Designing a minibinder against a BrnT family toxin

The surface this 89-residue minibinder covers is a patch of strands with hydrophobic side chains, bordered by loops and an acidic stretch of helix. It belongs to a BrnT family toxin from the Rhizobium/Agrobacterium group.

Target sequence: MKITFDETKRAKTLRERQLDMAHLTIDFFEHATVFEARDDRFMAIGEFDGLAVTVIFKFLGTEAISVISFRRASRKERTWI

Starting binder: MKEEYYIEIKSKVDKPGEIINIPLIRKKKDGTYTIKFLYFEIEPIGNGWVKAYPRKRLKTKKGEKYEPVEISEKIEKEVKEVAEKYAKQ

Computed backbone of the complex, before any changes:
């Protein structure tokens, strides 16, 4: 399974938040606490490079995880790490 | 002689020897989930089907190593259900 994302969204997220979607790995998702979201999406809360982060994603079949959003976790979200 | 254990699943991956991973979603009592990724080395057999040989992922200093592993009948059933669900998407 590959990790994919929109390149324009990746660049914006890196510029504005200093988080690079291309650095996410399967290991992040394996250790995250996961919630269901709307439209077959999920929210993964976990640690990335020592930071508490939240990733919105969906599965593209068994072939990929599509990263939709990558940001710092909120105070409430951090309680799940 | 001895045939290596495999299962047959639906997959769009068609490259022989590729390692794929299958996500199994585990619901916890608190209403959250975790994801368990299971790894398979594949051999395509046509018409969207593959032979999938279960692998254990081992991290090393040089990267990743995959070794044969056995999976339970329950896990096999779950993997087949996930693969079929995503084949319909």
């Amino acid at each position: 399974m590959k990790i994919t994302f929109d390149e324009t969204k990746r660049a914006k997220t890196l510029r504005e938040r200093q988080l690079d979607m291309a650095h996410l790995t399967i290991d992040f998702f394996e250790h995250a606490t996961v919630f269901e979201a709307r439209d077959d999406r999920f929210m993964a809360i976990g640690e990335f490079d020592g930071l508490a982060v939240t990733v919105i994603f969906k599965f593209l079949g068994t072939e990929a995880i599509s990263v939709i959003s990558f940001r710092r976790a909120s105070r409430k979200e951090r309680t799940w790490i | 002689m001895k045939e290596e254990y495999y299962i047959e699943i639906k997959s769009k991956v068609d490259k022989p020897g590729e390692i794929i991973n299958i996500p199994l979603i585990r619901k916890k009592k608190d209403g959250t989930y975790t994801i368990k990724f299971l790894y398979f080395e594949i051999e395509p057999i046509g018409n969207g089907w593959v032979k999938a040989y279960p692998r254990k992922r081992l991290k090393t200093k040089k990267g990743e190593k995959y070794e044969p592993v056995e999976i339970s009948e329950k896990i096999e059933k779950e993997v087949k259900e996930v693969a079929e669900k995503y084949a319909k998407q």

All structures and binding effects here are computed, not measured. Each candidate mutates the best design so far, and its mutations carry forward only where stated. Residues are the binder's unless assigned to the target.

Q: True or false: mutating threonine 32 to asparagine and lysine 59 to phenylalanine strengthens binding.

A: False; predicted binding gets much weaker. Thr32 lies against target Thr33, Phe35 and Trp80, while Lys59 forms a salt bridge with target Asp27 that phenylalanine cannot make. The candidate cannot be placed reliably, so its contacts are unknown.

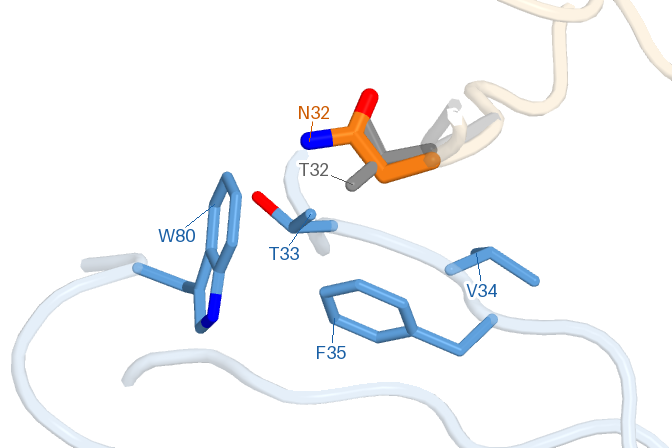
Threonine 32 to asparagine near target Thr33, Phe35 and Trp80, with the old side chain gray, the new one orange and target residues blue. Throughout, dashed lines are the polar contacts of just the one model drawn; the description keeps to bonds found in a majority of the models.

Q: Can you tell me whether mutating phenylalanine 37 to alanine improves or worsens binding?

A: It greatly worsens predicted binding. From the third strand, Phe37 nestles among target Ile26, Phe29, Glu30 and Ile65. Alanine reaches only target Glu30, probably leaving a hydrophobic pocket empty.

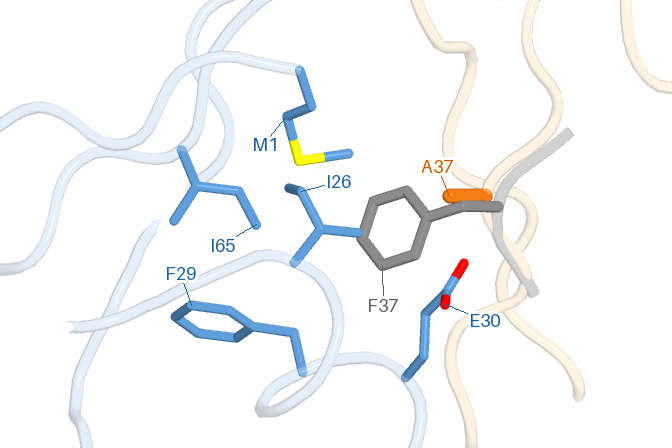
Phenylalanine 37 to alanine, with target Ile26, Phe29, Glu30 and Ile65.

Q: What consequence does mutating isoleucine 25 to lysine and phenylalanine 37 to methionine have?

A: Modelled binding becomes much weaker. Position 25 trades packing on target Phe59 for a salt bridge with target Glu36. Met37 meets target Glu30 and Phe59 but misses the pocket's hydrophobic residues. Either loss of nonpolar contact could be responsible.

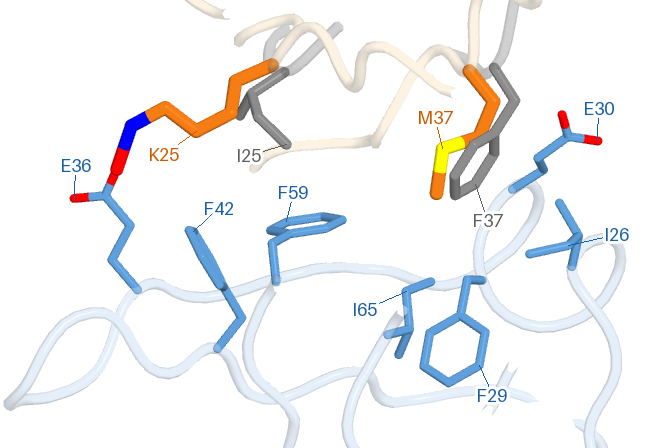
Isoleucine 25 to lysine and phenylalanine 37 to methionine, with target Glu30, Glu36 and Phe59.

Q: True or false: mutating isoleucine 35 to phenylalanine and tyrosine 86 to tryptophan strengthens binding.

A: False; binding is predicted to weaken sharply. Ile35 rests on target Val34 and Phe57, and Tyr86, in the helix, on target Phe59, Gly61 and Thr62. Larger side chains may not fit, but no dependable bound structure emerges to show this.

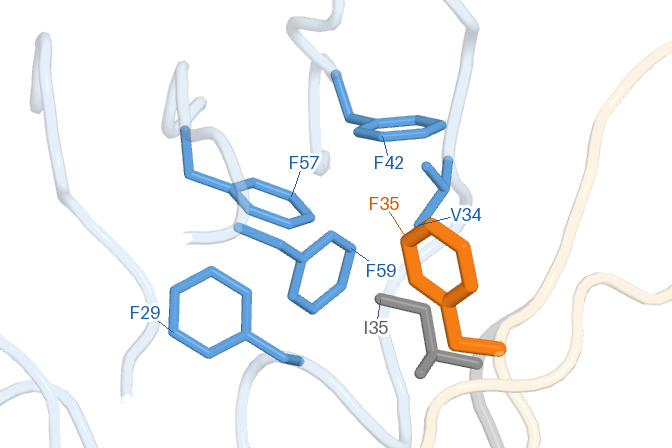
Isoleucine 35 to phenylalanine, with target Val34 and Phe57.

Q: Does mutating asparagine 21 to lysine and arginine 57 to lysine improve or worsen binding?

A: It worsens predicted binding. Lys21 still touches target Met1 but loses asparagine's hydrogen bond to its backbone. Arg57 forms salt bridges with target Asp27 and Glu30, whereas Lys57 only grazes the former, suggesting that charge alone cannot replace arginine's broad tip.

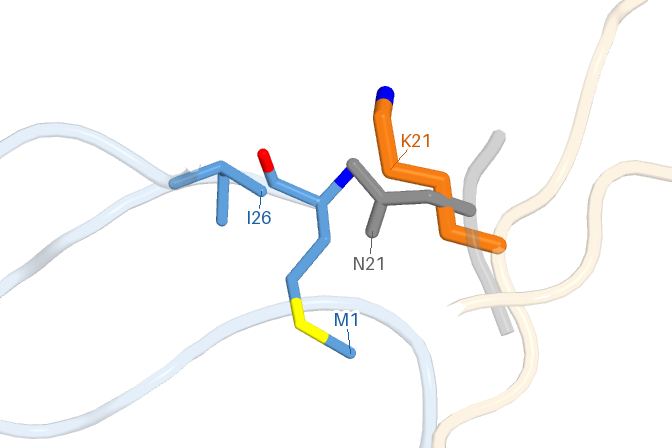
Asparagine 21 to lysine, with target Met1 and Ile26.

Q: What happens to binding on mutating isoleucine 20 to glutamate and phenylalanine 37 to glutamate?

A: It is predicted to become far weaker. Position 20 loses a faint contact with target Met1. Glu37 hydrogen-bonds to that residue's backbone but gives up target Phe29 and Ile65, and its charge probably suits the pocket poorly.

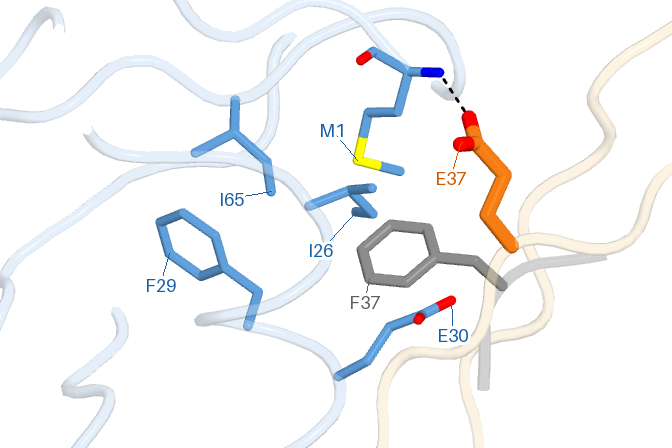
Phenylalanine 37 to glutamate, with target Met1, Phe29 and Ile65.

Q: True or false: mutating phenylalanine 37 to lysine strengthens binding.

A: False; computed binding gets much weaker. The ring against target Ile26, Phe29 and Ile65 is gone, and the binder's placement becomes uncertain. A flexible, positively charged chain appears to be another poor substitute.

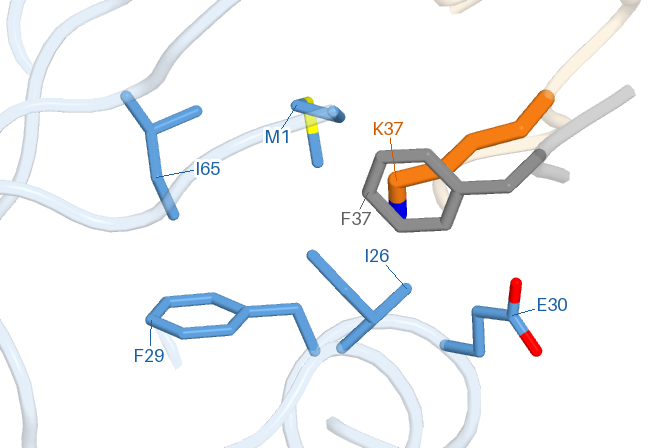
Phenylalanine 37 to lysine, with target Ile26, Phe29 and Ile65.

Q: Can you tell me whether mutating threonine 32 to isoleucine and valine 82 to leucine improves or worsens binding?

A: Neither; the prediction looks neutral. Ile32 keeps target Phe35 and Trp80 but loses target Thr33. Leu82 settles more fully against target Thr62 as Ile22 leaves it, so gains and losses may cancel.

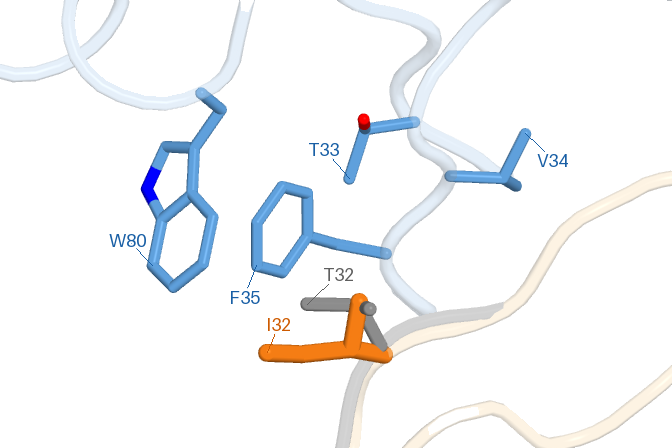
Threonine 32 to isoleucine, with target Thr33, Phe35 and Trp80.

Q: What consequence does mutating serine 11 to valine have?

A: Predicted binding becomes stronger, making this the best design so far. Ser11, in a loop, has no lasting target contact; valine brushes target Thr62, while Tyr86 leaves target Phe59. These contacts do not readily explain the gain. Val11 carries forward.

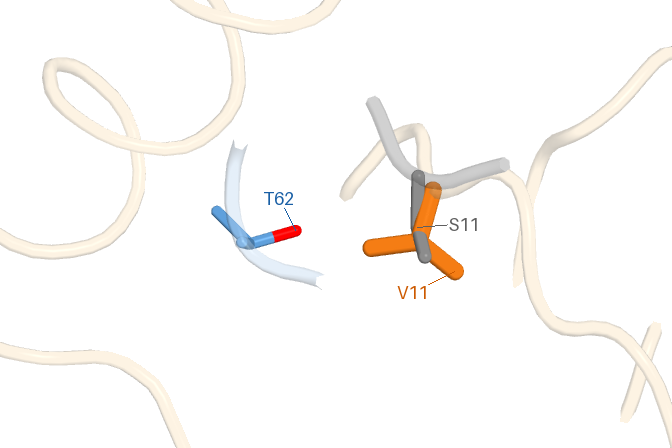
Serine 11 to valine, with target Thr62.

Q: True or false: mutating threonine 32 to serine strengthens binding.

A: False; predicted binding is essentially unchanged. The smaller serine keeps target Phe35 but releases target Thr33 and Trp80, so those contacts seem dispensable.

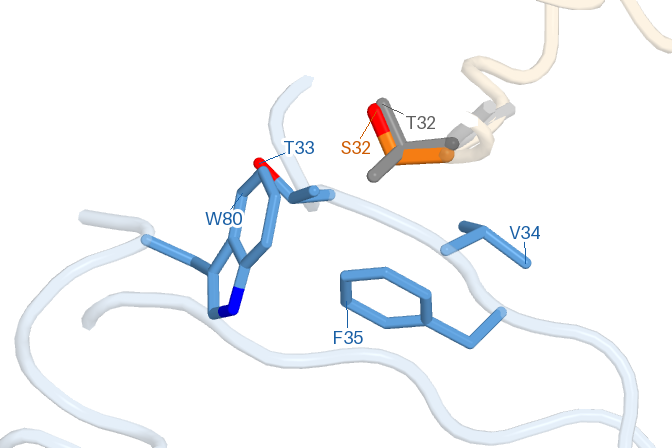
Threonine 32 to serine, with target Thr33, Phe35 and Trp80.

Q: Does mutating aspartate 30 to glutamate and phenylalanine 37 to tyrosine improve or worsen binding?

A: It worsens modelled binding greatly. Loop position 30 loses a glancing contact with target Trp80. Tyr37 picks up target Met1 but leaves target Phe29 and Ile65, suggesting that the ring sits differently.

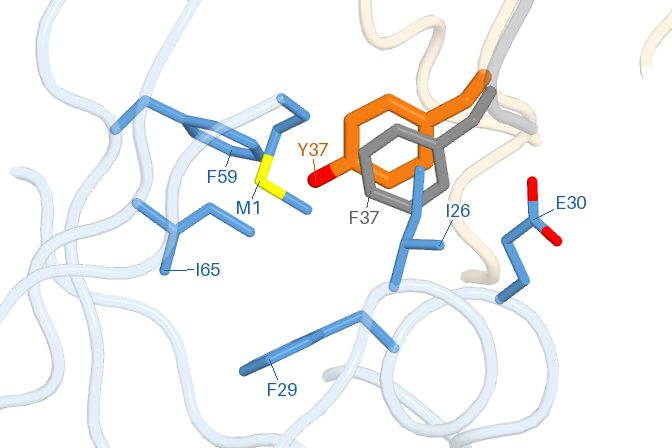
Phenylalanine 37 to tyrosine, with target Met1, Phe29 and Ile65.

Q: What does mutating threonine 32 to serine and leucine 38 to valine do to binding?

A: It strengthens predicted binding, and both mutations join Val11 in the best design so far. Ser32 again keeps only target Phe35, and position 38 has no stable target contact before or after. Since Ser32 alone is neutral, Val38 probably helps, alone or with it, though the contacts do not show how.

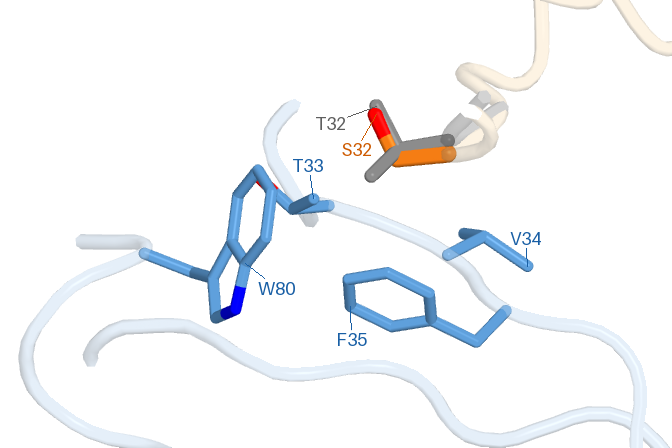
Threonine 32 to serine, with target Thr33, Phe35 and Trp80.

Q: True or false: mutating lysine 74 to glutamate strengthens binding.

A: False; computed binding stays about the same. Neither side chain at this helix position engages the target consistently, which may be why reversing the charge is tolerated.

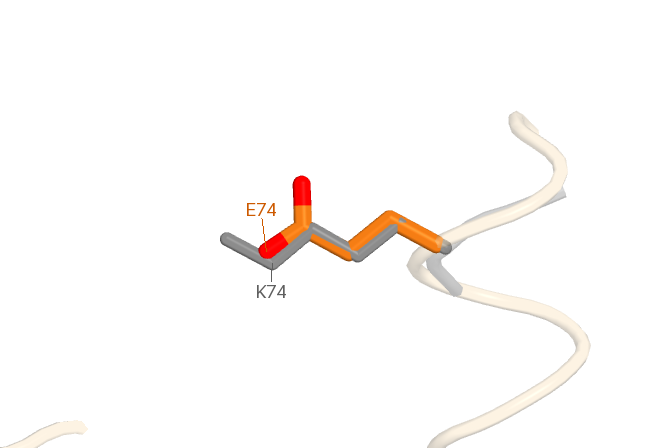
Lysine 74 to glutamate, with no target residue near enough to draw.

Q: Can you tell me whether mutating asparagine 21 to serine and aspartate 30 to lysine improves or worsens binding?

A: Neither; it is predicted to be neutral. Serine preserves the hydrogen bond to the backbone of target Met1. Asp30 now rests on target Trp80, which Lys30 only skims, but Ser32 gains that contact and Lys28 hydrogen-bonds to target Thr33, perhaps compensating.

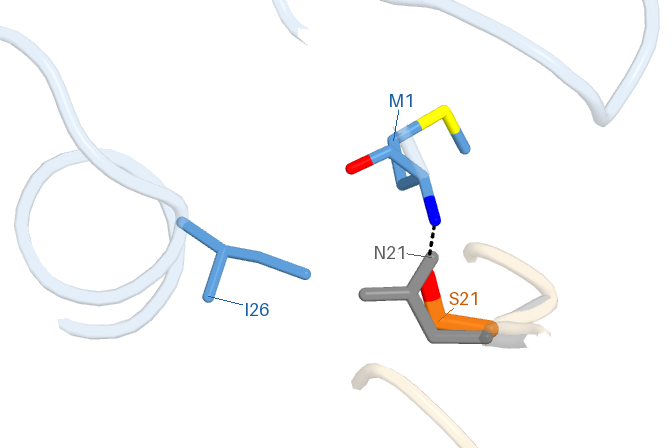
Asparagine 21 to serine, with target Met1 and Ile26.

Q: What consequence does mutating phenylalanine 37 to tyrosine have on its own?

A: Predicted binding becomes much weaker. The ring again exchanges target Phe29 and Ile65 for target Met1, and a new hydrogen bond from Tyr39 to target Glu30 does not make up for it. The pocket probably cannot accommodate the added polar hydroxyl.

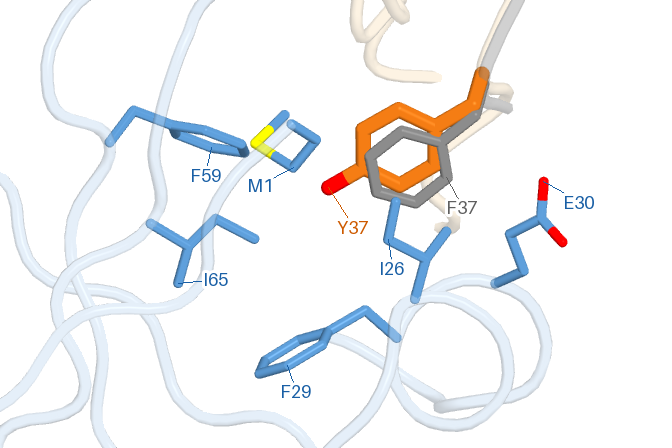
Phenylalanine 37 to tyrosine, with target Met1, Phe29, Glu30 and Ile65.

Q: True or false: mutating asparagine 21 to serine and tyrosine 86 to leucine strengthens binding.

A: False; modelled binding gets weaker. Ser21 retains target Met1 and Leu86 retains target Gly61 and Thr62, so the contacts offer no explanation. Ser21 is tolerated in an earlier pairing, which hints at the lost ring without isolating it.

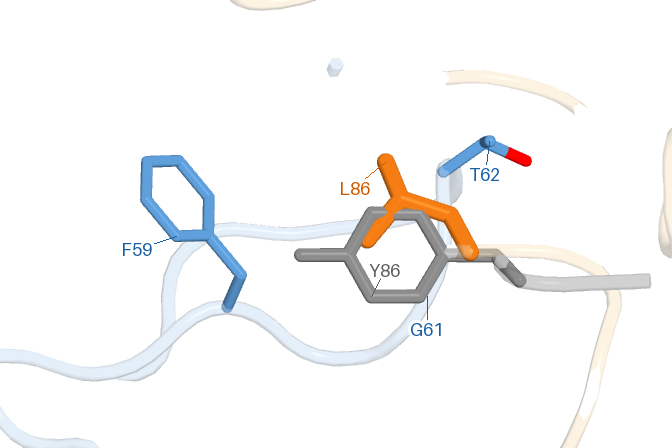
Tyrosine 86 to leucine, with target Phe59, Gly61 and Thr62.

Q: Does mutating lysine 12 to leucine and isoleucine 22 to leucine improve or worsen binding?

A: It worsens predicted binding. Lys12 lies against target Glu63, which leucine hardly reaches, while position 22 stays on target Thr62. Losing a positive charge beside an acid may matter, as may losing isoleucine's preference for strands.

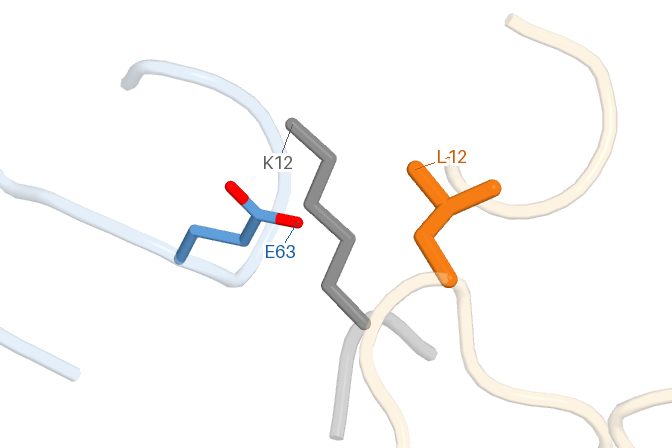
Lysine 12 to leucine, with target Glu63.

Q: What consequence does mutating aspartate 30 to glutamate have on its own?

A: Essentially none, by prediction. Aspartate's packing on target Trp80 gives way to light touches on target Phe35 and Trp80. Lys29 and Ser32 gain contact with that tryptophan, possibly offsetting the loss.

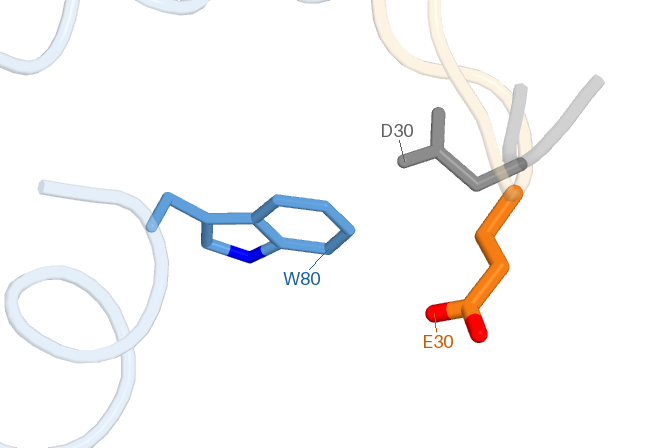
Aspartate 30 to glutamate, with target Trp80.

The best design overall combines serine 11 to valine, threonine 32 to serine and leucine 38 to valine, and is predicted to bind far better than the start, with a confidently modelled interface.

Final binder: MKEEYYIEIKVKVDKPGEIINIPLIRKKKDGSYTIKFVYFEIEPIGNGWVKAYPRKRLKTKKGEKYEPVEISEKIEKEVKEVAEKYAKQ

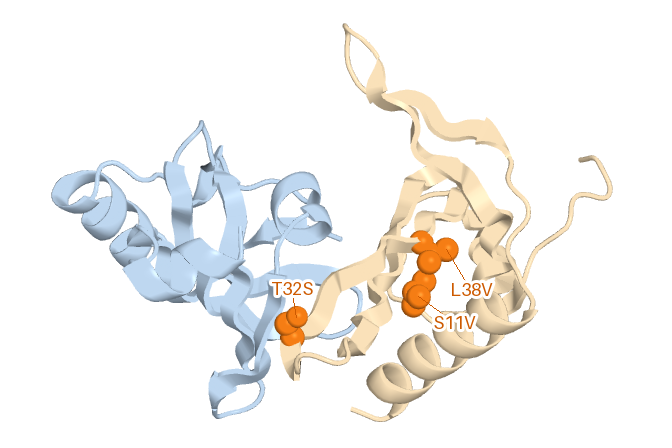
The final complex, with the target pale blue, the binder pale orange and the mutated side chains as orange spheres.

Above all, the predictions favor phenylalanine at 37, seated among target Ile26, Phe29, Glu30 and Ile65. Along the same strand, Tyr33 pairs backbones with target Val34, and Ile35 covers target Val34 and Phe57; Pro23 and Ile25 add nonpolar contact with target Phe59. Paired mutations suggest, less firmly, keeping Arg57 and Lys59 opposite the acidic helix, Lys12 beside target Glu63, a small hydrogen-bonding residue at 21, and Tyr86 against target Gly61 and Thr62.

The predictions also favor valines at 11 and 38, the latter tested only alongside Ser32, although both make little or no target contact. Positions 30, 32 and 74 tolerate some variation. The changes to avoid are shrinking Phe37 or making it polar or charged, and, more tentatively, putting a charge at 25 or enlarging 35 and 86 together.